# Redesigning a nanobody against a DUF7344 protein

The target is a DUF7344 domain-containing protein from Haladaptataceae.

Target sequence: MKTPNDQQTLSPDTVFDVLRNPRRQFVLAYLRQQNHPVTLTELARQTTAWEADVPVSEVDEESMKPVYTSLSHAQLPKLVDHGLLEYTSDDRRTVDTTGRMRILEADFDFTALVEPQRYYTE

Starting nanobody (numbered sequentially along the chain): EVQLVESGGGLVQPGGSLRLSCTASGMYSGNIFMGWYRQAPGNQRELAATIIYNGAILYADSVKGRFTISRDKNTVYLQMNSLKPEDTAVYYCHLAYFENFDTSIDYWGQGTQVTVSS

Computed backbone of the complex, before any changes:
Amino acid sequence: MKTPNDQQTLSPDTVFDVLRNPRRQFVLAYLRQQNHPVTLTELARQTTAWEADVPVSEVDEESMKPVYTSLSHAQLPKLVDHGLLEYTSDDRRTVDTTGRMRILEADFDFTALVEPQRYYTE
Amino acid sequence: EVQLVESGGGLVQPGGSLRLSCTASGMYSGNIFMGWYRQAPGNQRELAATIIYNGAILYADSVKGRFTISRDKNTVYLQMNSLKPEDTAVYYCHLAYFENFDTSIDYWGQGTQVTVSS
């Protein structure tokens, strides 16, 4: 078991960099609820459903494609680079959370996802 | 054009309190989050507090328990209690705007000085 210093907190800049993207927030919240690795396709489907506020069964493949690309090429690599996720397959199509995720949870409550807030000018 | 108008800075003794506010105008419809960064002389700008996309709140460890961020529509507030000399900095309002959940544009206020000195 690592010492407490090896399990130290993420820097505030790292936490913000991780959490500033809504897709990364959703992916972390979703994976936190799972007790097993999840495929990139399932993550993309769930994320697309969440963004469109529709049941997962109503997600079409055209709307899922840009989300899959974003997760595959940008969002998951960033989460893996910060050690919050790990790929659990050689083809990088399955991911799971790491123990480092618990450090993030200590400072951020993922228990609920809310609708995006909109601002208006008068 | 998005504009951020900050107020509430000033000089205060250690242990004192200040309340910063920042009002955004000229925004598009969409998802936004707002927060506060600070920069002390000779240091890099650092996050102090922010309200992010899903309403969750993030504080820097150095201010947790003493600062409280809140938002009412297009205005964000930072209540700063139990102020210490180490909190002396220029505080910048920050707004990030999301059009499509993948790309954000960042806006910054001009900054307001907070000085904690006996």

Every structure here is a prediction, and every effect on binding is computed from those models rather than measured.

## Step 1: Y53S

Problem: What happens when the binder's CDR2 tyrosine, Y53, becomes serine?

Solution: Y53S ranks lower, so the starting design remains the running best. The tyrosine rests against target P22, Q25, W50 and P116, whereas the variant cannot be placed reliably on the target. Serine is probably too short to replace packing that this design depends on.

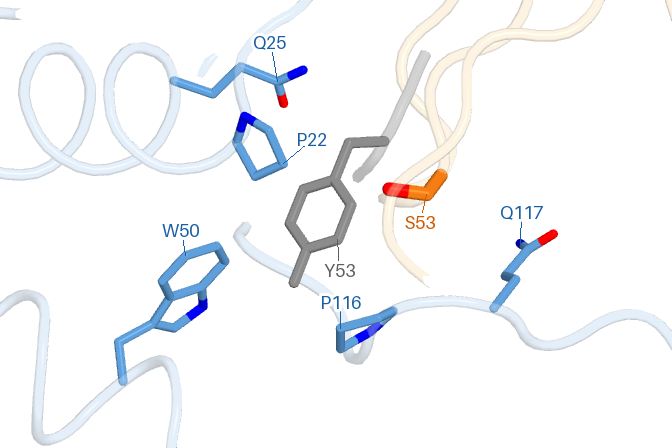
Y53S is overlaid on the earlier pose, with the old side chain gray, the new one orange and target residues, including P22, Q25 and W50, blue. Dashes in these pictures mark polar contacts in a single prediction; the discussion ignores those that don't recur across predictions.

## Step 2: G30W

Problem: How does the binder fare with tryptophan in place of G30 in CDR1?

Solution: With G30W the modelled interaction gets weaker, and the change is dropped. The glycine only grazes target R118 and Y119. The variant has no dependable binding geometry, perhaps because the large ring crowds this edge of the interface.

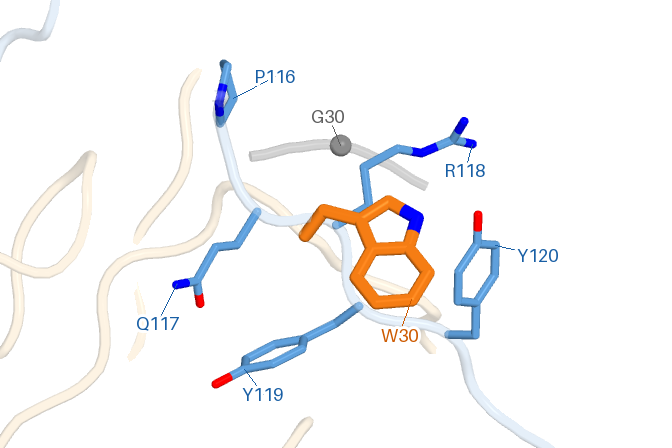
G30W is laid onto the earlier pose beside target R118, Y119 and Y120.

## Step 3: G30D

Problem: What does aspartate do at the same CDR1 position?

Solution: G30D ranks about level with the running best and is not kept. The aspartate finds no lasting partner on the target, although the backbone of binder L47 gains a hydrogen bond to target D13. Position 30 evidently need not be glycine.

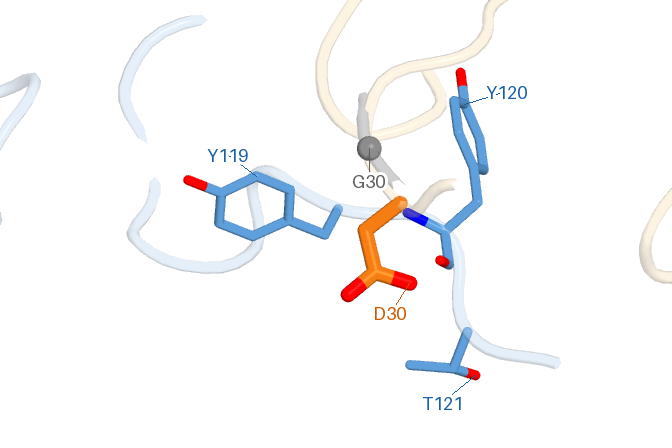
G30D is shown with target Y119, Y120 and T121.

## Step 4: L58I

Problem: Does it matter whether binder position 58, in CDR2, holds leucine or isoleucine?

Solution: L58I leaves predicted binding about the same, and the starting design stays. Leucine lies against target V15 and F16, and isoleucine also reaches P12 and F108. Both suit this nonpolar patch, but the wider coverage brings no clear benefit here.

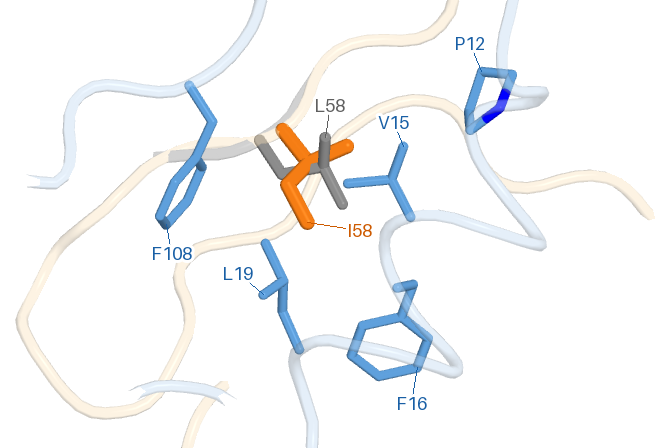
L58I appears among target P12, V15, F16 and F108.

## Step 5: N54Q

Problem: What follows from lengthening the binder's CDR2 residue N54 to glutamine?

Solution: The ranking hardly moves with N54Q, which is set aside. Asparagine brushes target Q25, A112, L113 and V114. Glutamine settles against L113, but binder I52 loses its contact with target F108, so the two effects may cancel.

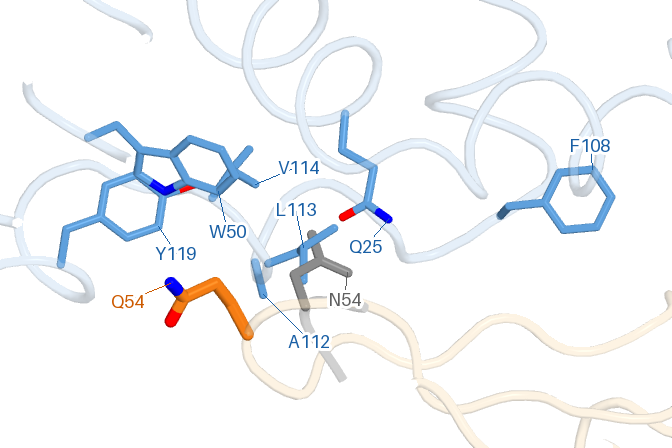
N54Q is shown near target Q25, F108, A112 and L113.

## Step 6: N54G

Problem: What if binder N54 loses its side chain altogether?

Solution: N54G is predicted to bind about as tightly as the running best, which stays. Glycine makes only glancing contact around target Q25 and L113, while the backbone of binder Y53 gains a hydrogen bond to Q25. The asparagine appears to contribute little in this design.

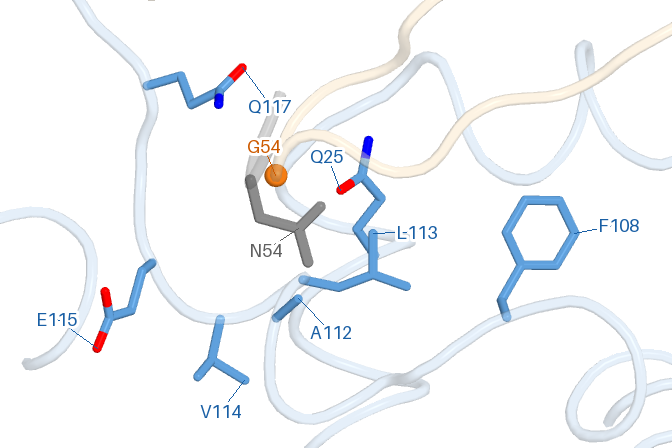
N54G is drawn with target Q25, A112, L113 and E115.

## Step 7: L58R

Problem: How does arginine compare with leucine at the binder's CDR2 position 58?

Solution: L58R is predicted to bind more weakly and is discarded. Leucine covers target V15 and F16, and with arginine no convincing complex emerges. A likely reason is the cost of burying a charge against nonpolar side chains.

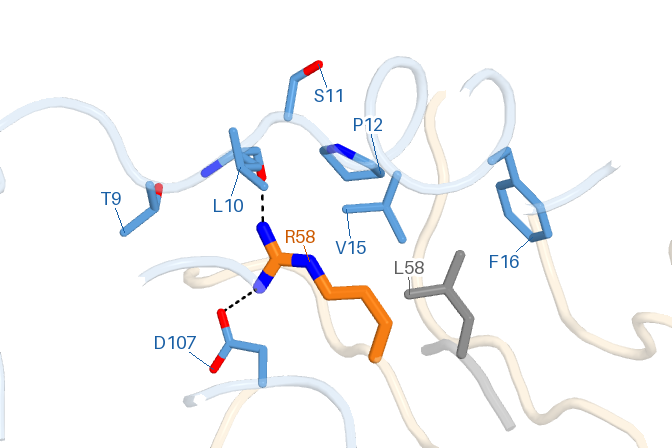
L58R is shown with target P12, V15, F16 and D107.

## Step 8: S29G/L58S/H94Y/D102L

Problem: What is the joint effect of S29G in CDR1, L58S in CDR2 and H94Y/D102L in CDR3?

Solution: The combination ranks lower and is not carried forward. In the running best, binder S29 is peripheral, L58 and H94 both meet target F16, and D102 forms a salt bridge with target R23 and hydrogen bonds with S70 and Q75. Leucine cannot supply those polar bonds, and serine offers F16 little nonpolar surface. The variant's placement is uncertain, however, and no single change can be blamed.

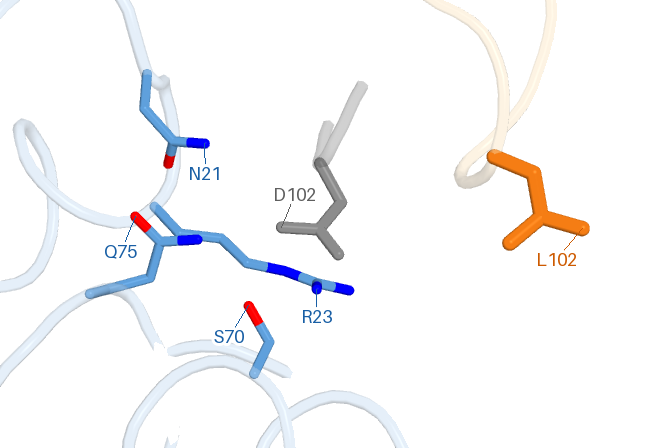
D102L is overlaid on the earlier pose with target N21, R23, S70 and Q75.

## Step 9: G26N/I52L/L58V/D106T

Problem: How does the binder respond to G26N in CDR1, I52L/L58V in CDR2 and D106T in CDR3?

Solution: The modelled interaction gets weaker, leaving the running best in place. Beforehand, binder G26 skims target T121, I52 contacts target L19, Q25 and F108, and D106 pairs with target R20. Threonine removes that charge pairing, and the CDR2 changes reshape nonpolar packing. Either could matter, but the variant yields no trustworthy structure to inspect.

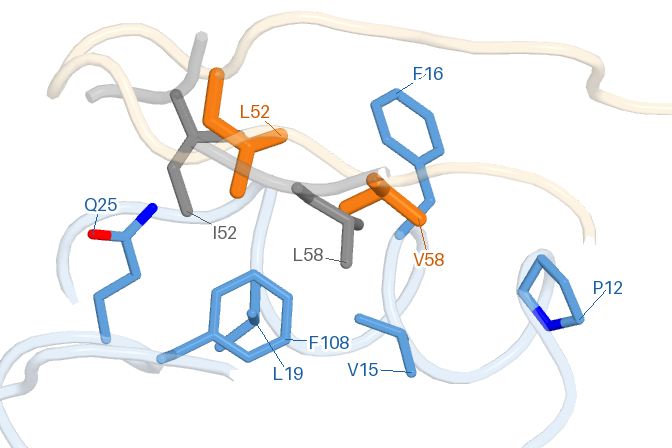
I52L/L58V is shown with target V15, F16, L19 and F108.

## Step 10: G26S/Y53A/L58E/D102E

Problem: Where does a design with G26S in CDR1, Y53A/L58E in CDR2 and D102E in CDR3 rank?

Solution: It ranks lower, and the changes are dropped. The model finds no secure way to seat this variant. Alanine removes the ring lying on target P22 and W50, and E58 puts a charge where leucine meets target V15 and F16. Both echo earlier single changes, although the longer acid at binder position 102 might also fit target R23 differently.

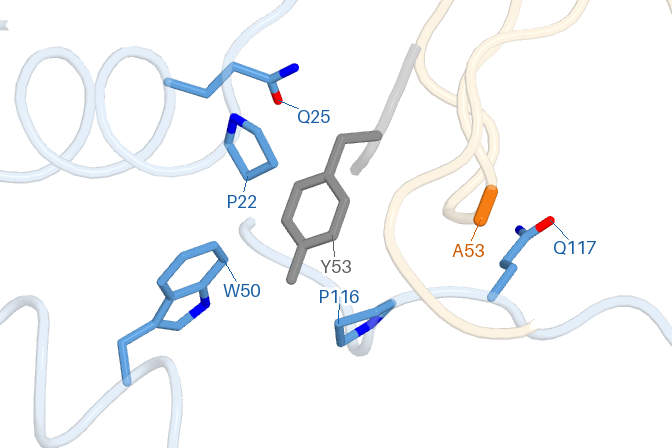
Y53A is laid onto the earlier pose near target P22, Q25, W50 and P116.

## Step 11: N31S/I32K/I57L/L58K

Problem: What comes of pairing N31S/I32K in CDR1 with I57L/L58K in CDR2?

Solution: Weaker binding is predicted, so the starting design stays. Binder N31 and I57 hardly meet the target, but I32 leans on target Y119 and L58 on target V15 and F16. Turning both nonpolar contacts into lysines plausibly explains why the variant lacks a reliable position, though the changes are not tested separately.

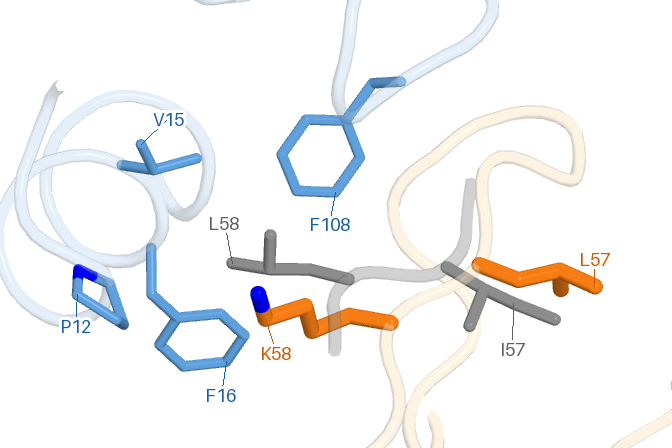
I57L/L58K appears with target P12, V15, F16 and F108.

## Step 12: G30A/T50Q/Y53F/G55I

Problem: What do G30A in CDR1 and T50Q/Y53F/G55I in CDR2 do together?

Solution: This set ranks lower and is left behind. In the running best, binder T50 sits against target F16 and Y53 against target P22 and W50, while both glycines make little or no contact. Glutamine may crowd F16, or isoleucine may strain the CDR2 turn. The variant's complex is too uncertain for contacts to explain the result.

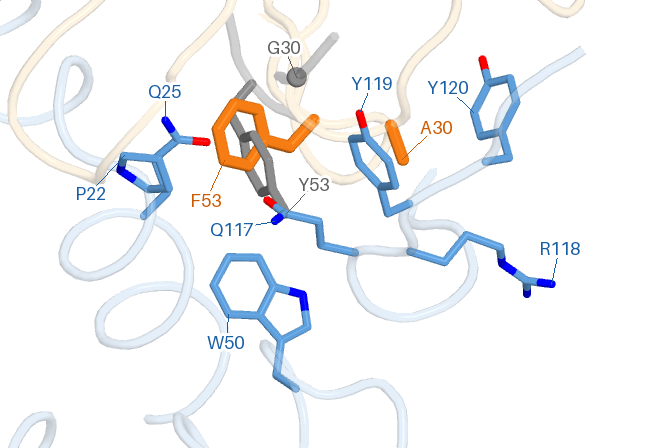
G30A/Y53F is shown with target P22, Q25, W50 and Y119.

## Step 13: S104E

Problem: What happens when the binder's CDR3 serine, S104, becomes glutamate?

Solution: With S104E the modelled interaction gets stronger, and this becomes the running best. Serine makes a hydrogen bond to target R20. Glutamate lies along R20, forms salt bridges with R20 and R24, and hydrogen-bonds to target N21. These attractions seem to outweigh the nearby negative charge of target D17.

Elsewhere, the backbone of binder L47 gains a hydrogen bond to target D13. Binder Y53 comes away from target P22 and W50, and binder F98 from target N21.

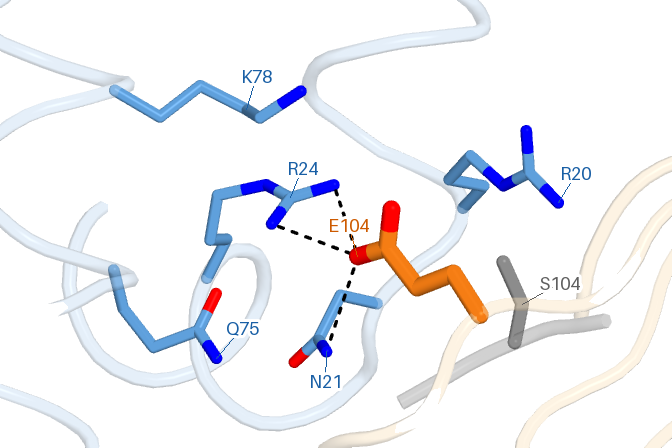
S104E is shown with target R20, N21, R24 and K78, the old binder laid onto the new pose.

## Step 14: Y28T/G30P/Y53S/F101Y

Problem: With E104 in place, what is the effect of Y28T/G30P in CDR1, Y53S in CDR2 and F101Y in CDR3?

Solution: The design ranks higher, and all four changes are carried forward. Binder positions 28 and 30 give up their faint contacts. Binder Y53 packs against target Q25 and L113 and bonds to the E115 backbone, whereas S53 only brushes L113 and Q117. Binder Y101 keeps the phenylalanine's contacts with target N21, P22, R23 and E51, and its backbone adds a hydrogen bond to Q75 as binder D102 loses one there. Binder E104 gains a salt bridge with target K78.

No one change can take the credit. Y53S, unfavorable alone in step 1, may cost less now that the tyrosine has already left P22 and W50, or its companions may compensate.

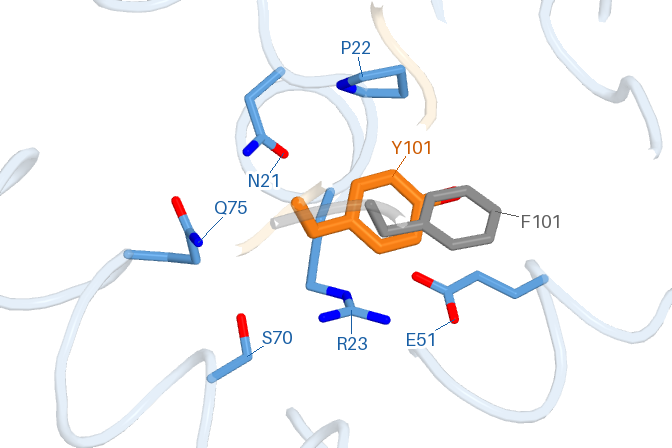
F101Y is drawn with target N21, P22, R23, E51 and Q75.

## Step 15: L58I

Problem: What does the CDR2 change L58I do in the current running best?

Solution: The design is now predicted to bind far more tightly, and L58I is kept. Leucine contacts target V15, F16 and F108, and isoleucine adds P12. Binder N54 gains hydrogen bonds to the backbone of target L113 and E115, while binder E104 loses its bond to target N21.

Isoleucine also reaches P12 in step 4, where it makes little difference, so that contact alone cannot explain the gain. In this altered binder, its branching may help CDR2 settle against the target backbone.

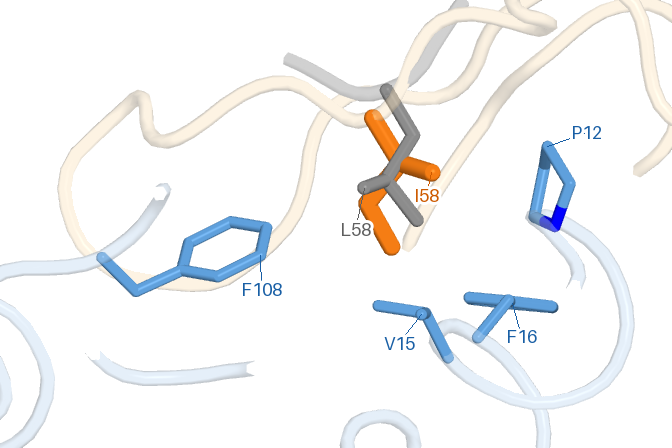
L58I is shown against target P12, V15, F16 and F108.

## Step 16: S29R

Problem: How does the binder fare with arginine replacing S29 in CDR1?

Solution: S29R ranks far lower and is not adopted. Serine has no stable contact, while arginine packs against target Y119 and hydrogen-bonds to it. The binder shifts, however. Its A96 meets target F16, but its I52 and N54 lose contacts with target L113, and its S53 loses a hydrogen bond that the running best makes to target Q25. The new peripheral contact seems to come at the expense of CDR2.

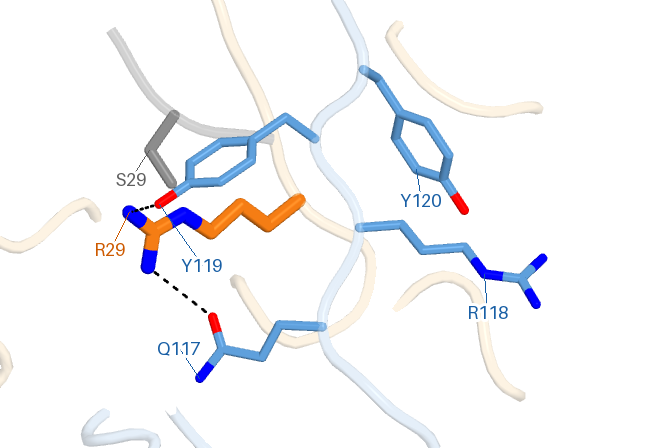
S29R appears near target R118, Y119 and Y120, the old binder laid onto the new pose.

## Step 17: I52S/I57R/I105L/D106I

Problem: What results from I52S/I57R in CDR2 together with I105L/D106I in CDR3?

Solution: The modelled interaction gets much weaker, and the running best stands. Before the changes, binder I52 nestles against target F16, L19 and L113, and I57 grazes target F108. Target R20 is held by the backbone of binder I105 and a salt bridge from D106. Afterwards the binder moves and none of the four positions keeps a steady contact. New packing elsewhere, such as binder Y37 on target F16, apparently cannot offset the combined loss.

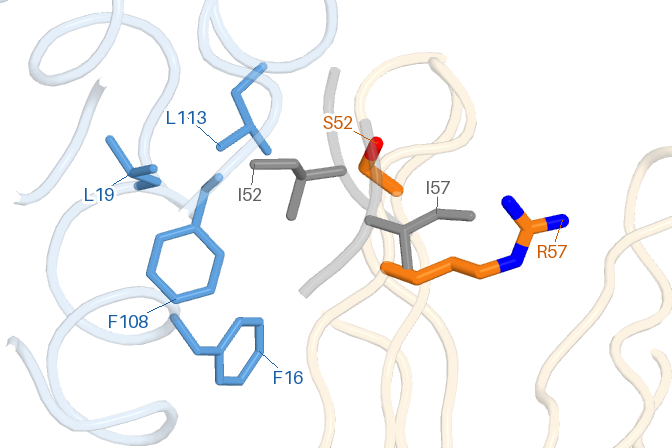
I52S/I57R is drawn with target F16, L19, F108 and L113.

## Step 18: I52L

Problem: What if the binder's CDR2 residue I52 alone becomes leucine?

Solution: I52L is predicted to bind far more weakly, so isoleucine stays. Leucine retains target F16 and L19 but trades L113 for F108. Binder N54 now rests on L113 and loses its hydrogen bonds to the backbone of L113 and E115. Binder E104 regains its bond to target N21 but loses the salt bridge with K78. Side-chain shape at position 52 appears to govern how well these polar contacts line up.

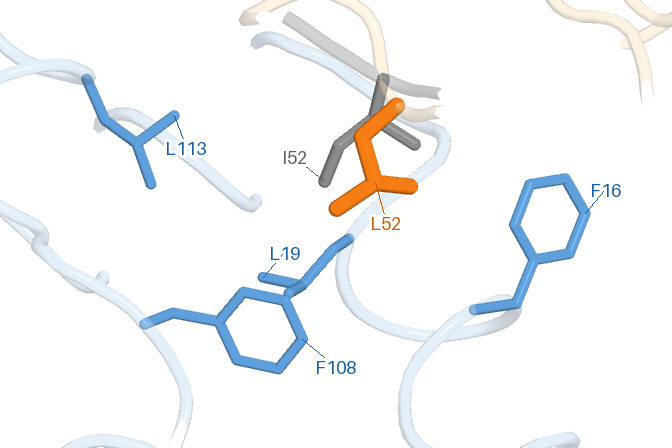
I52L is shown among target F16, L19, F108 and L113.

## The resulting design

The overall best is the design from step 15, carrying Y28T/G30P/Y53S/L58I/F101Y/S104E. It ranks far higher than the start, and its interface is predicted with confidence.

Final sequence: EVQLVESGGGLVQPGGSLRLSCTASGMTSPNIFMGWYRQAPGNQRELAATIISNGAIIYADSVKGRFTISRDKNTVYLQMNSLKPEDTAVYYCHLAYFENYDTEIDYWGQGTQVTVSS

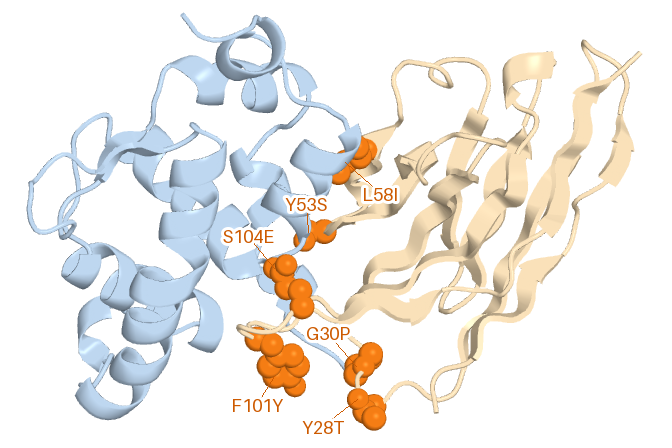
The whole final complex shows the target in pale blue and the binder in pale orange, with side chains that differ from the start as orange spheres.

## What this target wants from a binder

The predictions favor closely fitted, uncharged packing around target F16, supplied by binder T50, I52, I58 and H94. In the final setting, isoleucine is strongly preferred to leucine at both 52 and 58, with I52 reaching target L19 and L113 and I58 covering P12, V15 and F108. Beside them, small polar side chains provide hydrogen bonds, from binder S53 to target Q25 and from binder N54 to the backbone of target A112, L113 and E115.

In CDR3, the models favor acids facing the target's basic residues. Binder E104 pairs with target R24 and K78, and binder D106 with target R20, which also meets binder F33 and the I105 backbone. Binder D102 adds a hydrogen bond to target S70.

The predictions argue against a charge at binder position 58, bulky CDR1 additions such as R29 or W30, and combinations that strip the acid from 102 or 106. They also depend on context, so a change that looks neutral in one design can be worth retesting once other contacts have moved.